Interviewer: The target is the antitoxin SocA-like Panacea domain-containing protein from Alloscardovia omnicolens.

Target sequence: MTALDVANTFIARHPSLFLSNLSLNKLVYFAQVESLRQTGKPLYDSEIQAQQYGPVVPEVYYAFHEWRNLIITSPAMQVKNDSYMNQIVDAVADKYGFFNSF

Starting minibinder: MSLSEEEREMLIEQQIAIIILKRNGGSEKLIQQFVKPFSLESKDASKEEIEEIIKEARKEVEENQ

Predicted starting complex, target first:
């Protein structure tokens, strides 16, 4: 499972969150923490980098770079269907999805 | 300068990951993916803010076990 797989899953399953590249990166980062919280195991192997506005997952950032700061409305690649990933993504979206609203 | 609510929450989540990985024998490479952002993002935080974040993270890990 890669961080891009997780990002595409957020876009596909939660379009109502109106995710930008920045907010998507935060949720993908939180998905890694949620997996550790639930099972003690990471959800993805992708690198996370520290940046001025918080951690950035470069794989996700560059995949969606063309959207700049706009709302992302389509996945970057084929969306995988994985039940464990889906439930992590849904849990994170429920808990943190509205941080970027208002 | 104090931390925003979002910054504080991010730092708490990072500490949760660090605690779990250290307890489970996670690789140093994986631990550093949370330690490095924590160090950078908390540079301007007071010692008291950092202690509160660590206490909150420990509390959450304990409540979820």
């Amino acid at each position: 499972m890669t961080a891009l797989d997780v990002a595409n899953t957020f876009i596909a399953r939660h379009p109502s969150l109106f995710l930008s590249n920045l907010s998507l990166n935060k949720l993908v980062y939180f998905a890694q923490v949620e997996s550790l919280r639930q099972t003690g195991k990471p959800l993805y192997d992708s690198e996370i980098q520290a940046q001025q506005y918080g951690p950035v997952v470069p794989e996700v950032y560059y995949a969606f770079h063309e959207w700049r700061n706009l709302i992302i409305t389509s996945p970057a690649m084929q969306v995988k269907n994985d039940s464990y990933m889906n439930q992590i993504v849904d849990a994170v979206a429920d808990k943190y999805g509205f941080f970027n609203s208002f | 300068m104090s931390l925003s609510e979002e910054e504080r929450e991010m730092l708490i989540e990072q500490q949760i990951a660090i605690i779990i990985l250290k307890r489970n024998g996670g690789s140093e490479k994986l631990i550093q993916q949370f330690v490095k952002p924590f160090s950078l993002e908390s540079k301007d935080a007071s010692k008291e803010e950092i202690e509160e974040i660590i206490k909150e993270a420990r509390k959450e890990v304990e409540e979820n076990q």

Designer: Every structure and binding outcome here is computed, not measured.

Interviewer: What does tyrosine in place of the binder's Ile20 do?

Designer: It is predicted to diminish binding. Ile20 rests against target Leu36 and Arg37, whereas the variant cannot be placed reliably. The ring may be too bulky there. The starting design stays as the template, our best so far.

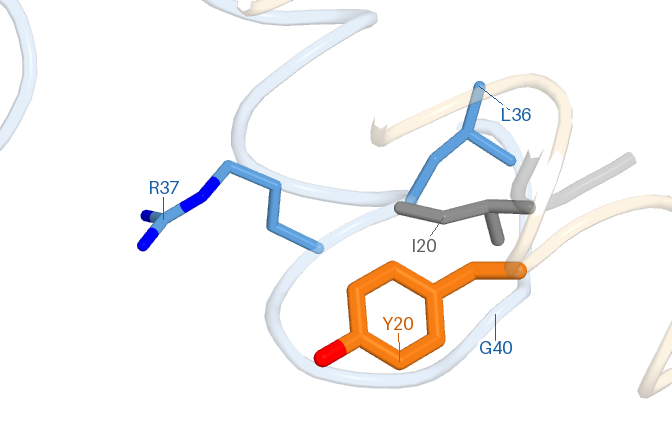
Tyrosine (orange) in place of binder Ile20 (gray), with target Leu36, Arg37 and Gly40 in blue. In every panel, a dashed line is a polar contact in that particular model; only those that persist from model to model count as bonds in the text.

Interviewer: And leucine in place of Met10, aspartate in place of Glu13 and leucine in place of Gln33?

Designer: That variant ranks far worse. Met10 lies against target Lys26, Tyr29, Phe30 and Pro55, while binder Glu13 makes a salt bridge to target Arg37 and a hydrogen bond to Tyr96. The new complex is uncertain, and no single swap can be blamed.

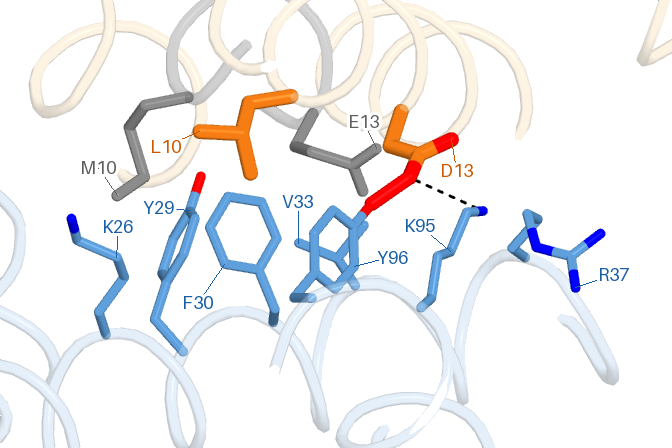
Aspartate in place of Glu13 and leucine in place of Met10, near target Phe30, Arg37 and Tyr96.

Interviewer: What about leucine in place of Ala17 with phenylalanine in place of Leu21?

Designer: Predicted binding diminishes sharply. Ala17 grazes target Val33 and Leu36, and binder Leu21 meets that same leucine. Enlarging both may crowd the target helix, though there is no dependable structure to show it.

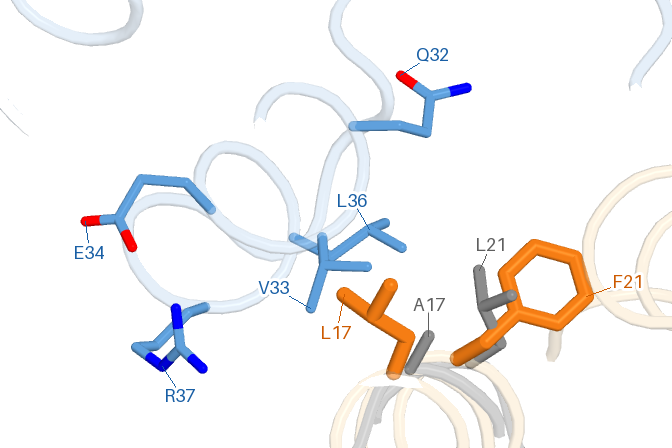
Leucine in place of Ala17 and phenylalanine in place of Leu21, overlaid on the template's pose beside target Val33 and Leu36.

Interviewer: Threonine in place of Glu41?

Designer: The ranking hardly moves. The contact with target Gly54 disappears, which suggests it contributes little.

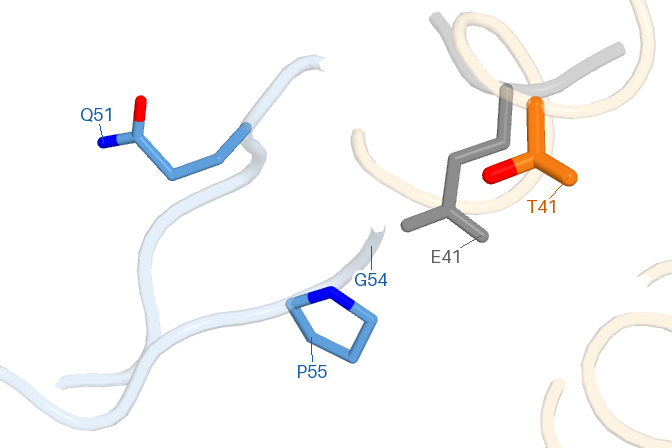
Threonine in place of Glu41, near target Gln51, Gly54 and Pro55.

Interviewer: How does leucine in place of Gln33 fare with aspartate in place of Glu41?

Designer: It ranks worse. Gln33 skims target Tyr29 and the loop from Ser46 to Ile48, and binder Glu41 touches target Gly54. The variant's placement is unclear, so contacts cannot explain the drop.

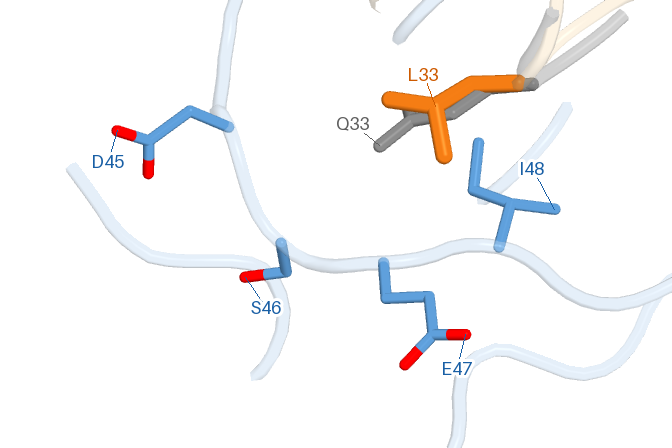
Leucine in place of Gln33, beside target Ser46, Glu47 and Ile48.

Interviewer: And valine in place of Pro37?

Designer: This is predicted to boost binding greatly, and the variant becomes the template. Valine keeps proline's contacts with target Ala50 and Pro55 and adds Tyr29. It probably fills this nonpolar patch better, and restoring a backbone NH may steady the second helix. Elsewhere, binder Glu6 and Met10 reach target Phe99, while Glu6 loses its salt bridge to target Lys26.

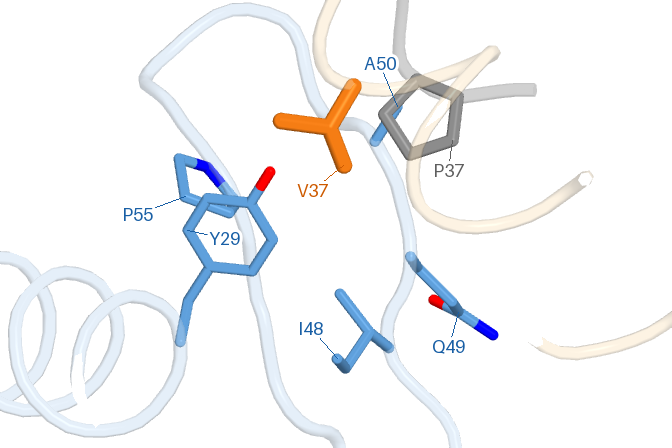
Valine in place of Pro37, with target Tyr29, Ala50 and Pro55.

Interviewer: What follows from phenylalanine in place of Met10 and lysine in place of Glu41?

Designer: A far worse ranking. The ring keeps methionine's contacts with target Phe30 and Phe99 but trades Tyr96 for Tyr29, and binder Gln14 loses touch with target Phe30. Position 41 remains marginal. A rigid ring may fit less well than a flexible chain, but the charge reversal could also matter.

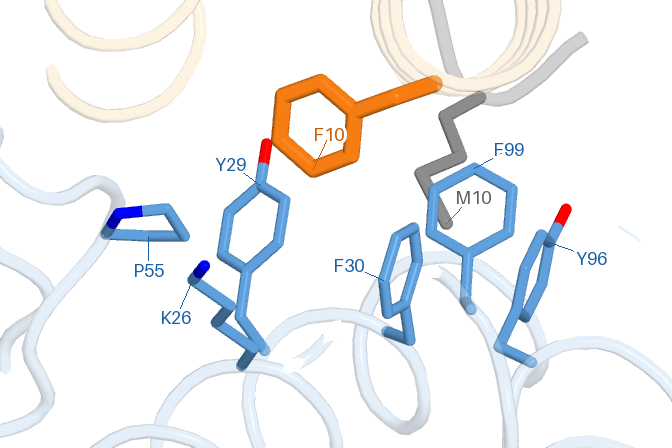
Phenylalanine in place of Met10, among target Tyr29, Phe30, Tyr96 and Phe99.

Interviewer: Tyrosine in place of Glu13, together with asparagine in place of Phe34?

Designer: The pair is predicted to diminish binding greatly. Tyrosine packs broadly and hydrogen-bonds to target Glu34, but the salt bridges to target Arg37 vanish. Asparagine only brushes the surface that Phe34 covers, around target Tyr29, Val33 and Leu36. Either loss could outweigh the gains.

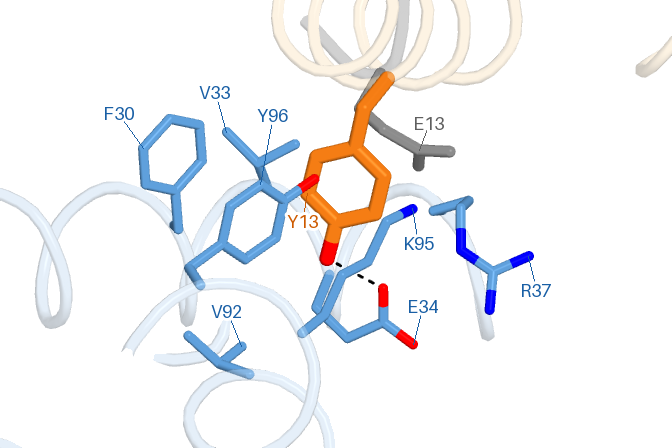
Tyrosine in place of Glu13, near target Phe30, Glu34, Arg37 and Tyr96.

Interviewer: Consider arginine in place of both Glu6 and Met10, plus glutamine in place of Asn24.

Designer: It ranks about level with the template. Both arginine positions lose target Phe99, but Arg10 still lies against target Phe30 and Tyr96, perhaps using its flexible stem as methionine would. Binder Gln24 adds a hydrogen bond to the backbone of target Gly40.

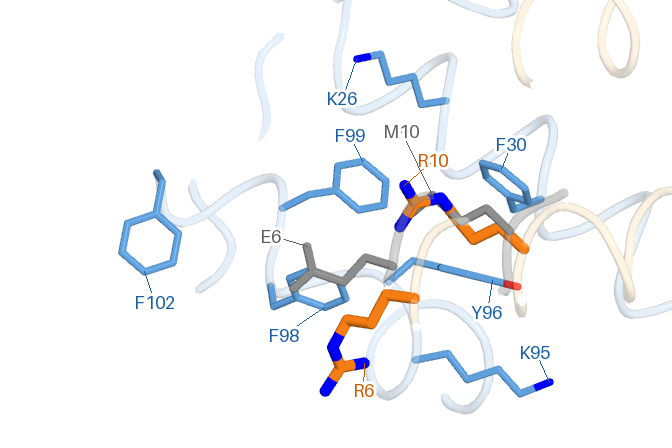
Arginine in place of Met10 and Glu6, with target Phe30, Tyr96 and Phe99.

Interviewer: What about aspartate in place of Glu13 with isoleucine in place of Phe34?

Designer: That ranks better, and both swaps enter the template. Position 13 moves its salt bridge from target Arg37 to Lys95 and hydrogen-bonds to Tyr96, though it stays near the target's like-charged Glu34. Isoleucine makes much lighter contact than phenylalanine. The new polar bonds may help, but neither swap is isolated.

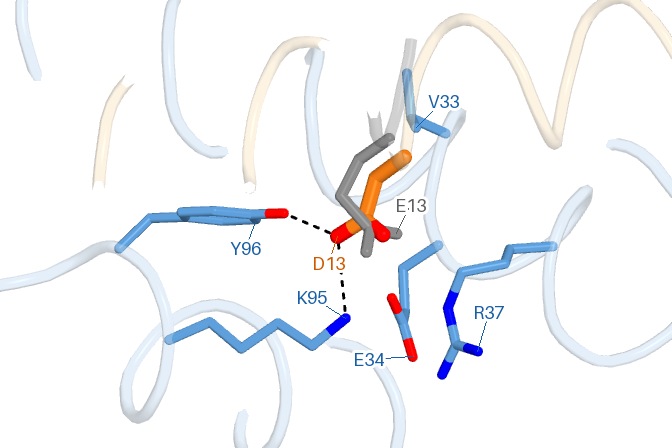
Aspartate in place of Glu13, among target Glu34, Arg37, Lys95 and Tyr96.

Interviewer: And serine in place of Glu6, phenylalanine in place of Ile34 and leucine in place of Glu41?

Designer: Predicted binding is essentially unchanged. Serine still touches target Phe99, and leucine stays peripheral. Phenylalanine spreads across target Tyr29, Gln32, Val33, Leu36 and Ile48, so broader contact need not mean a better design.

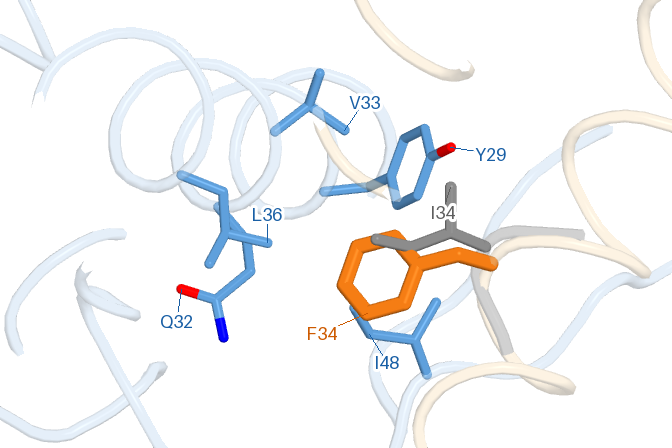
Phenylalanine in place of Ile34, beside target Tyr29, Val33 and Leu36.

Interviewer: Methionine in place of Asn24 and valine in place of Leu40?

Designer: The variant ranks much the same. Methionine settles against target Gly40, while the shorter valine draws back from target Ala50. The effects may cancel, or both may be small.

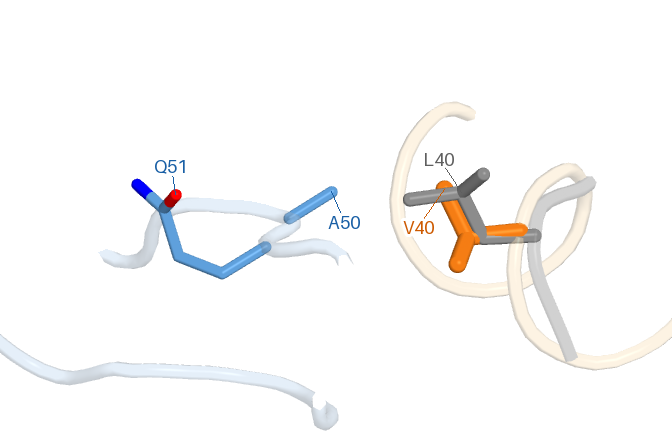
Valine in place of Leu40, near target Ala50 and Gln51.

Interviewer: What does tryptophan in place of Ala17 do?

Designer: It ranks far worse. Alanine's methyl group nestles against target Val33 and Leu36, and with tryptophan no trustworthy complex emerges. Lack of room is the likely reason, which also fits the earlier variant carrying leucine here.

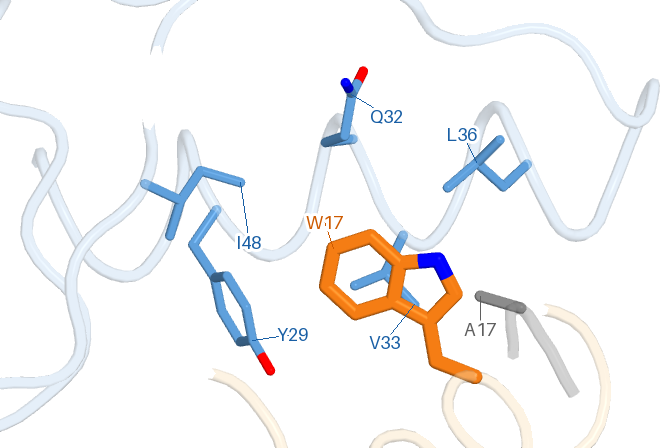
Tryptophan in place of Ala17, with target Gln32, Val33 and Leu36.

Interviewer: And glutamine in place of Ile34?

Designer: Expected binding diminishes steeply. Glutamine hydrogen-bonds to target Tyr29, which isoleucine only grazes, but binder Gln33 loses its hold on target Glu47 and Ile48, and binder Gln14 leaves target Val33. Burying an amide in this greasy patch is probably costly, as it may be for asparagine.

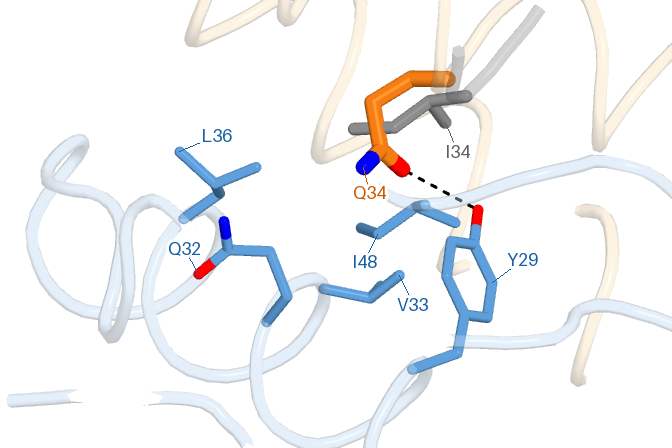
Glutamine in place of Ile34, near target Tyr29, Leu36 and Ile48.

Interviewer: How about serine in place of Glu6, glutamate in place of Asp13 and threonine in place of Val35?

Designer: There is no real change in rank. Glutamate keeps the salt bridge to target Lys95 but drops the hydrogen bond to Tyr96. Serine retains target Phe99, and position 35 stays off the interface. Either acid seems acceptable at 13 in this setting.

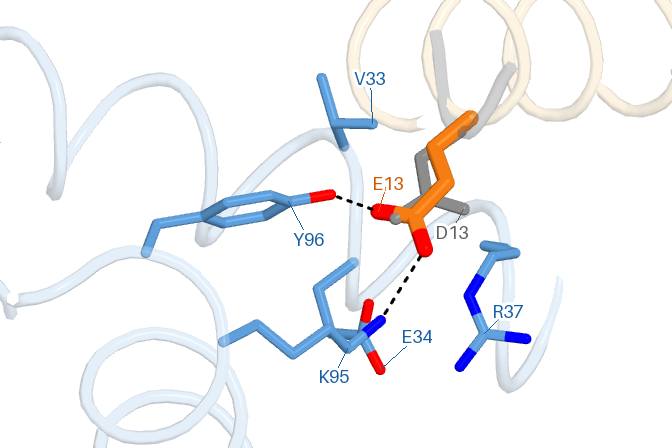
Glutamate in place of Asp13, with target Glu34, Lys95 and Tyr96.

Interviewer: Phenylalanine in place of Gln14, histidine in place of Gln33 and methionine in place of Val37?

Designer: Together they rank far worse. In the template, Gln14 hydrogen-bonds to target Tyr29, Gln33 to the backbone of target Ile48, and Val37 sits among target Tyr29, Ala50 and Pro55. Larger side chains could disrupt any of these, but the variant's arrangement is too uncertain to tell.

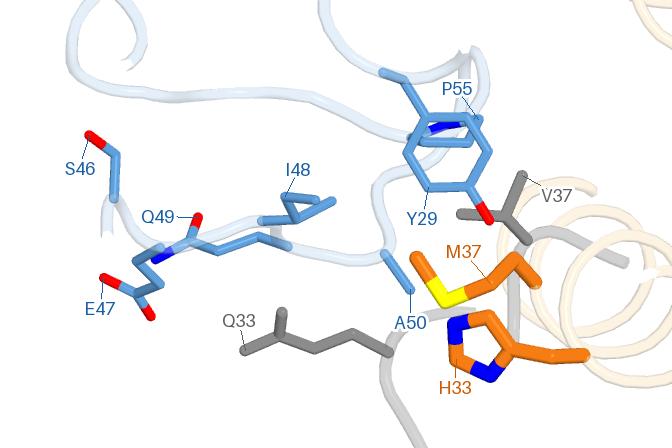
Methionine in place of Val37 and histidine in place of Gln33, near target Tyr29, Ile48 and Pro55.

Interviewer: What about glycine in place of Met1, isoleucine in place of Glu6 and tryptophan in place of Glu60?

Designer: They are predicted to boost binding, and all three join the template. Isoleucine keeps target Phe99 and adds Tyr96, while tryptophan brings the third helix against target Arg37. Position 1 makes no lasting contact either way. Binder Glu7 and Glu9 also gain contacts with those target aromatics. Added nonpolar packing plausibly helps, though the credit cannot be divided.

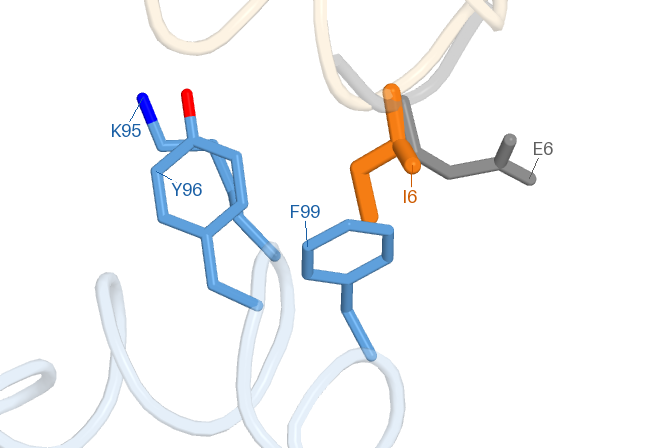
Isoleucine in place of Glu6, beside target Lys95, Tyr96 and Phe99.

Interviewer: And histidine in place of Asn24 with leucine in place of Lys36?

Designer: The ranking stays about even, so the template stands. Histidine loses a faint contact with target Gly40, and leucine, like lysine, merely skims target Ala50. Both positions appear peripheral.

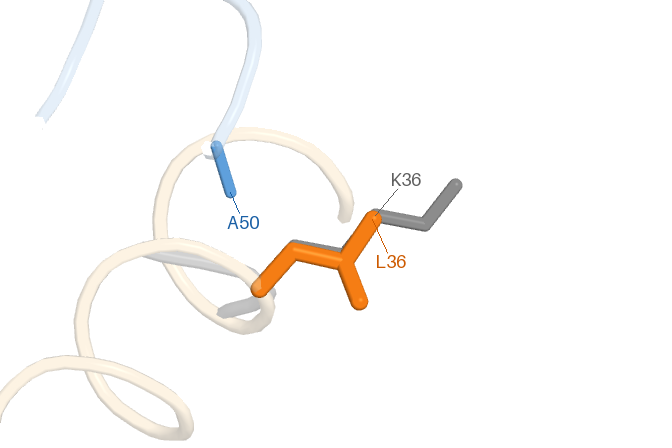
Leucine in place of Lys36, near target Ala50.

Interviewer: Which design is best overall?

Designer: The one carrying Gly1, Ile6, Asp13, Ile34, Val37 and Trp60. It ranks far better than the start, and its interface is predicted with confidence.

Its sequence: GSLSEIEREMLIDQQIAIIILKRNGGSEKLIQQIVKVFSLESKDASKEEIEEIIKEARKWVEENQ

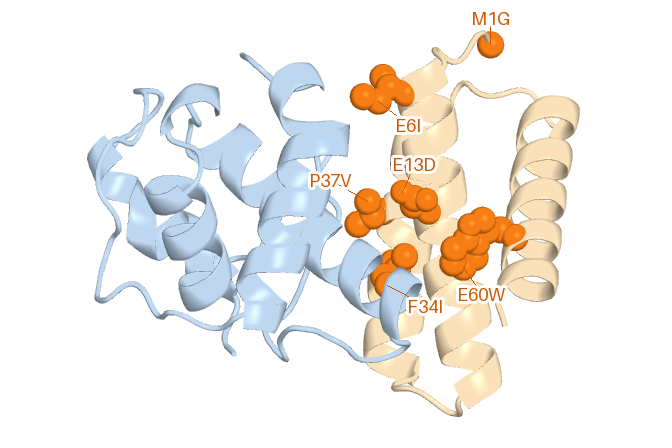
The final complex, with the target pale blue, the binder pale orange and side chains that differ from the start as orange spheres.

Interviewer: What does this target want from a binder?

Designer: The predictions favor nonpolar side chains sized to fit. The clearest gain is valine at binder position 37, against target Tyr29, Ala50 and Pro55. Along target Val33, Leu36 and Arg37, they favor a small alanine at 17 and isoleucine over tyrosine at 20. Position 34 suits isoleucine or phenylalanine.

With less certainty, since the evidence comes from combined swaps, they favor a flexible chain at 10 and isoleucine at 6 against the target's aromatics, an acid at 13 facing target Lys95, tryptophan at 60 over target Arg37, and hydrogen-bonding glutamines at 14 and 33. They argue against bulk at 17 or 20, an amide at 34, and assuming that extra contacts alone improve a design.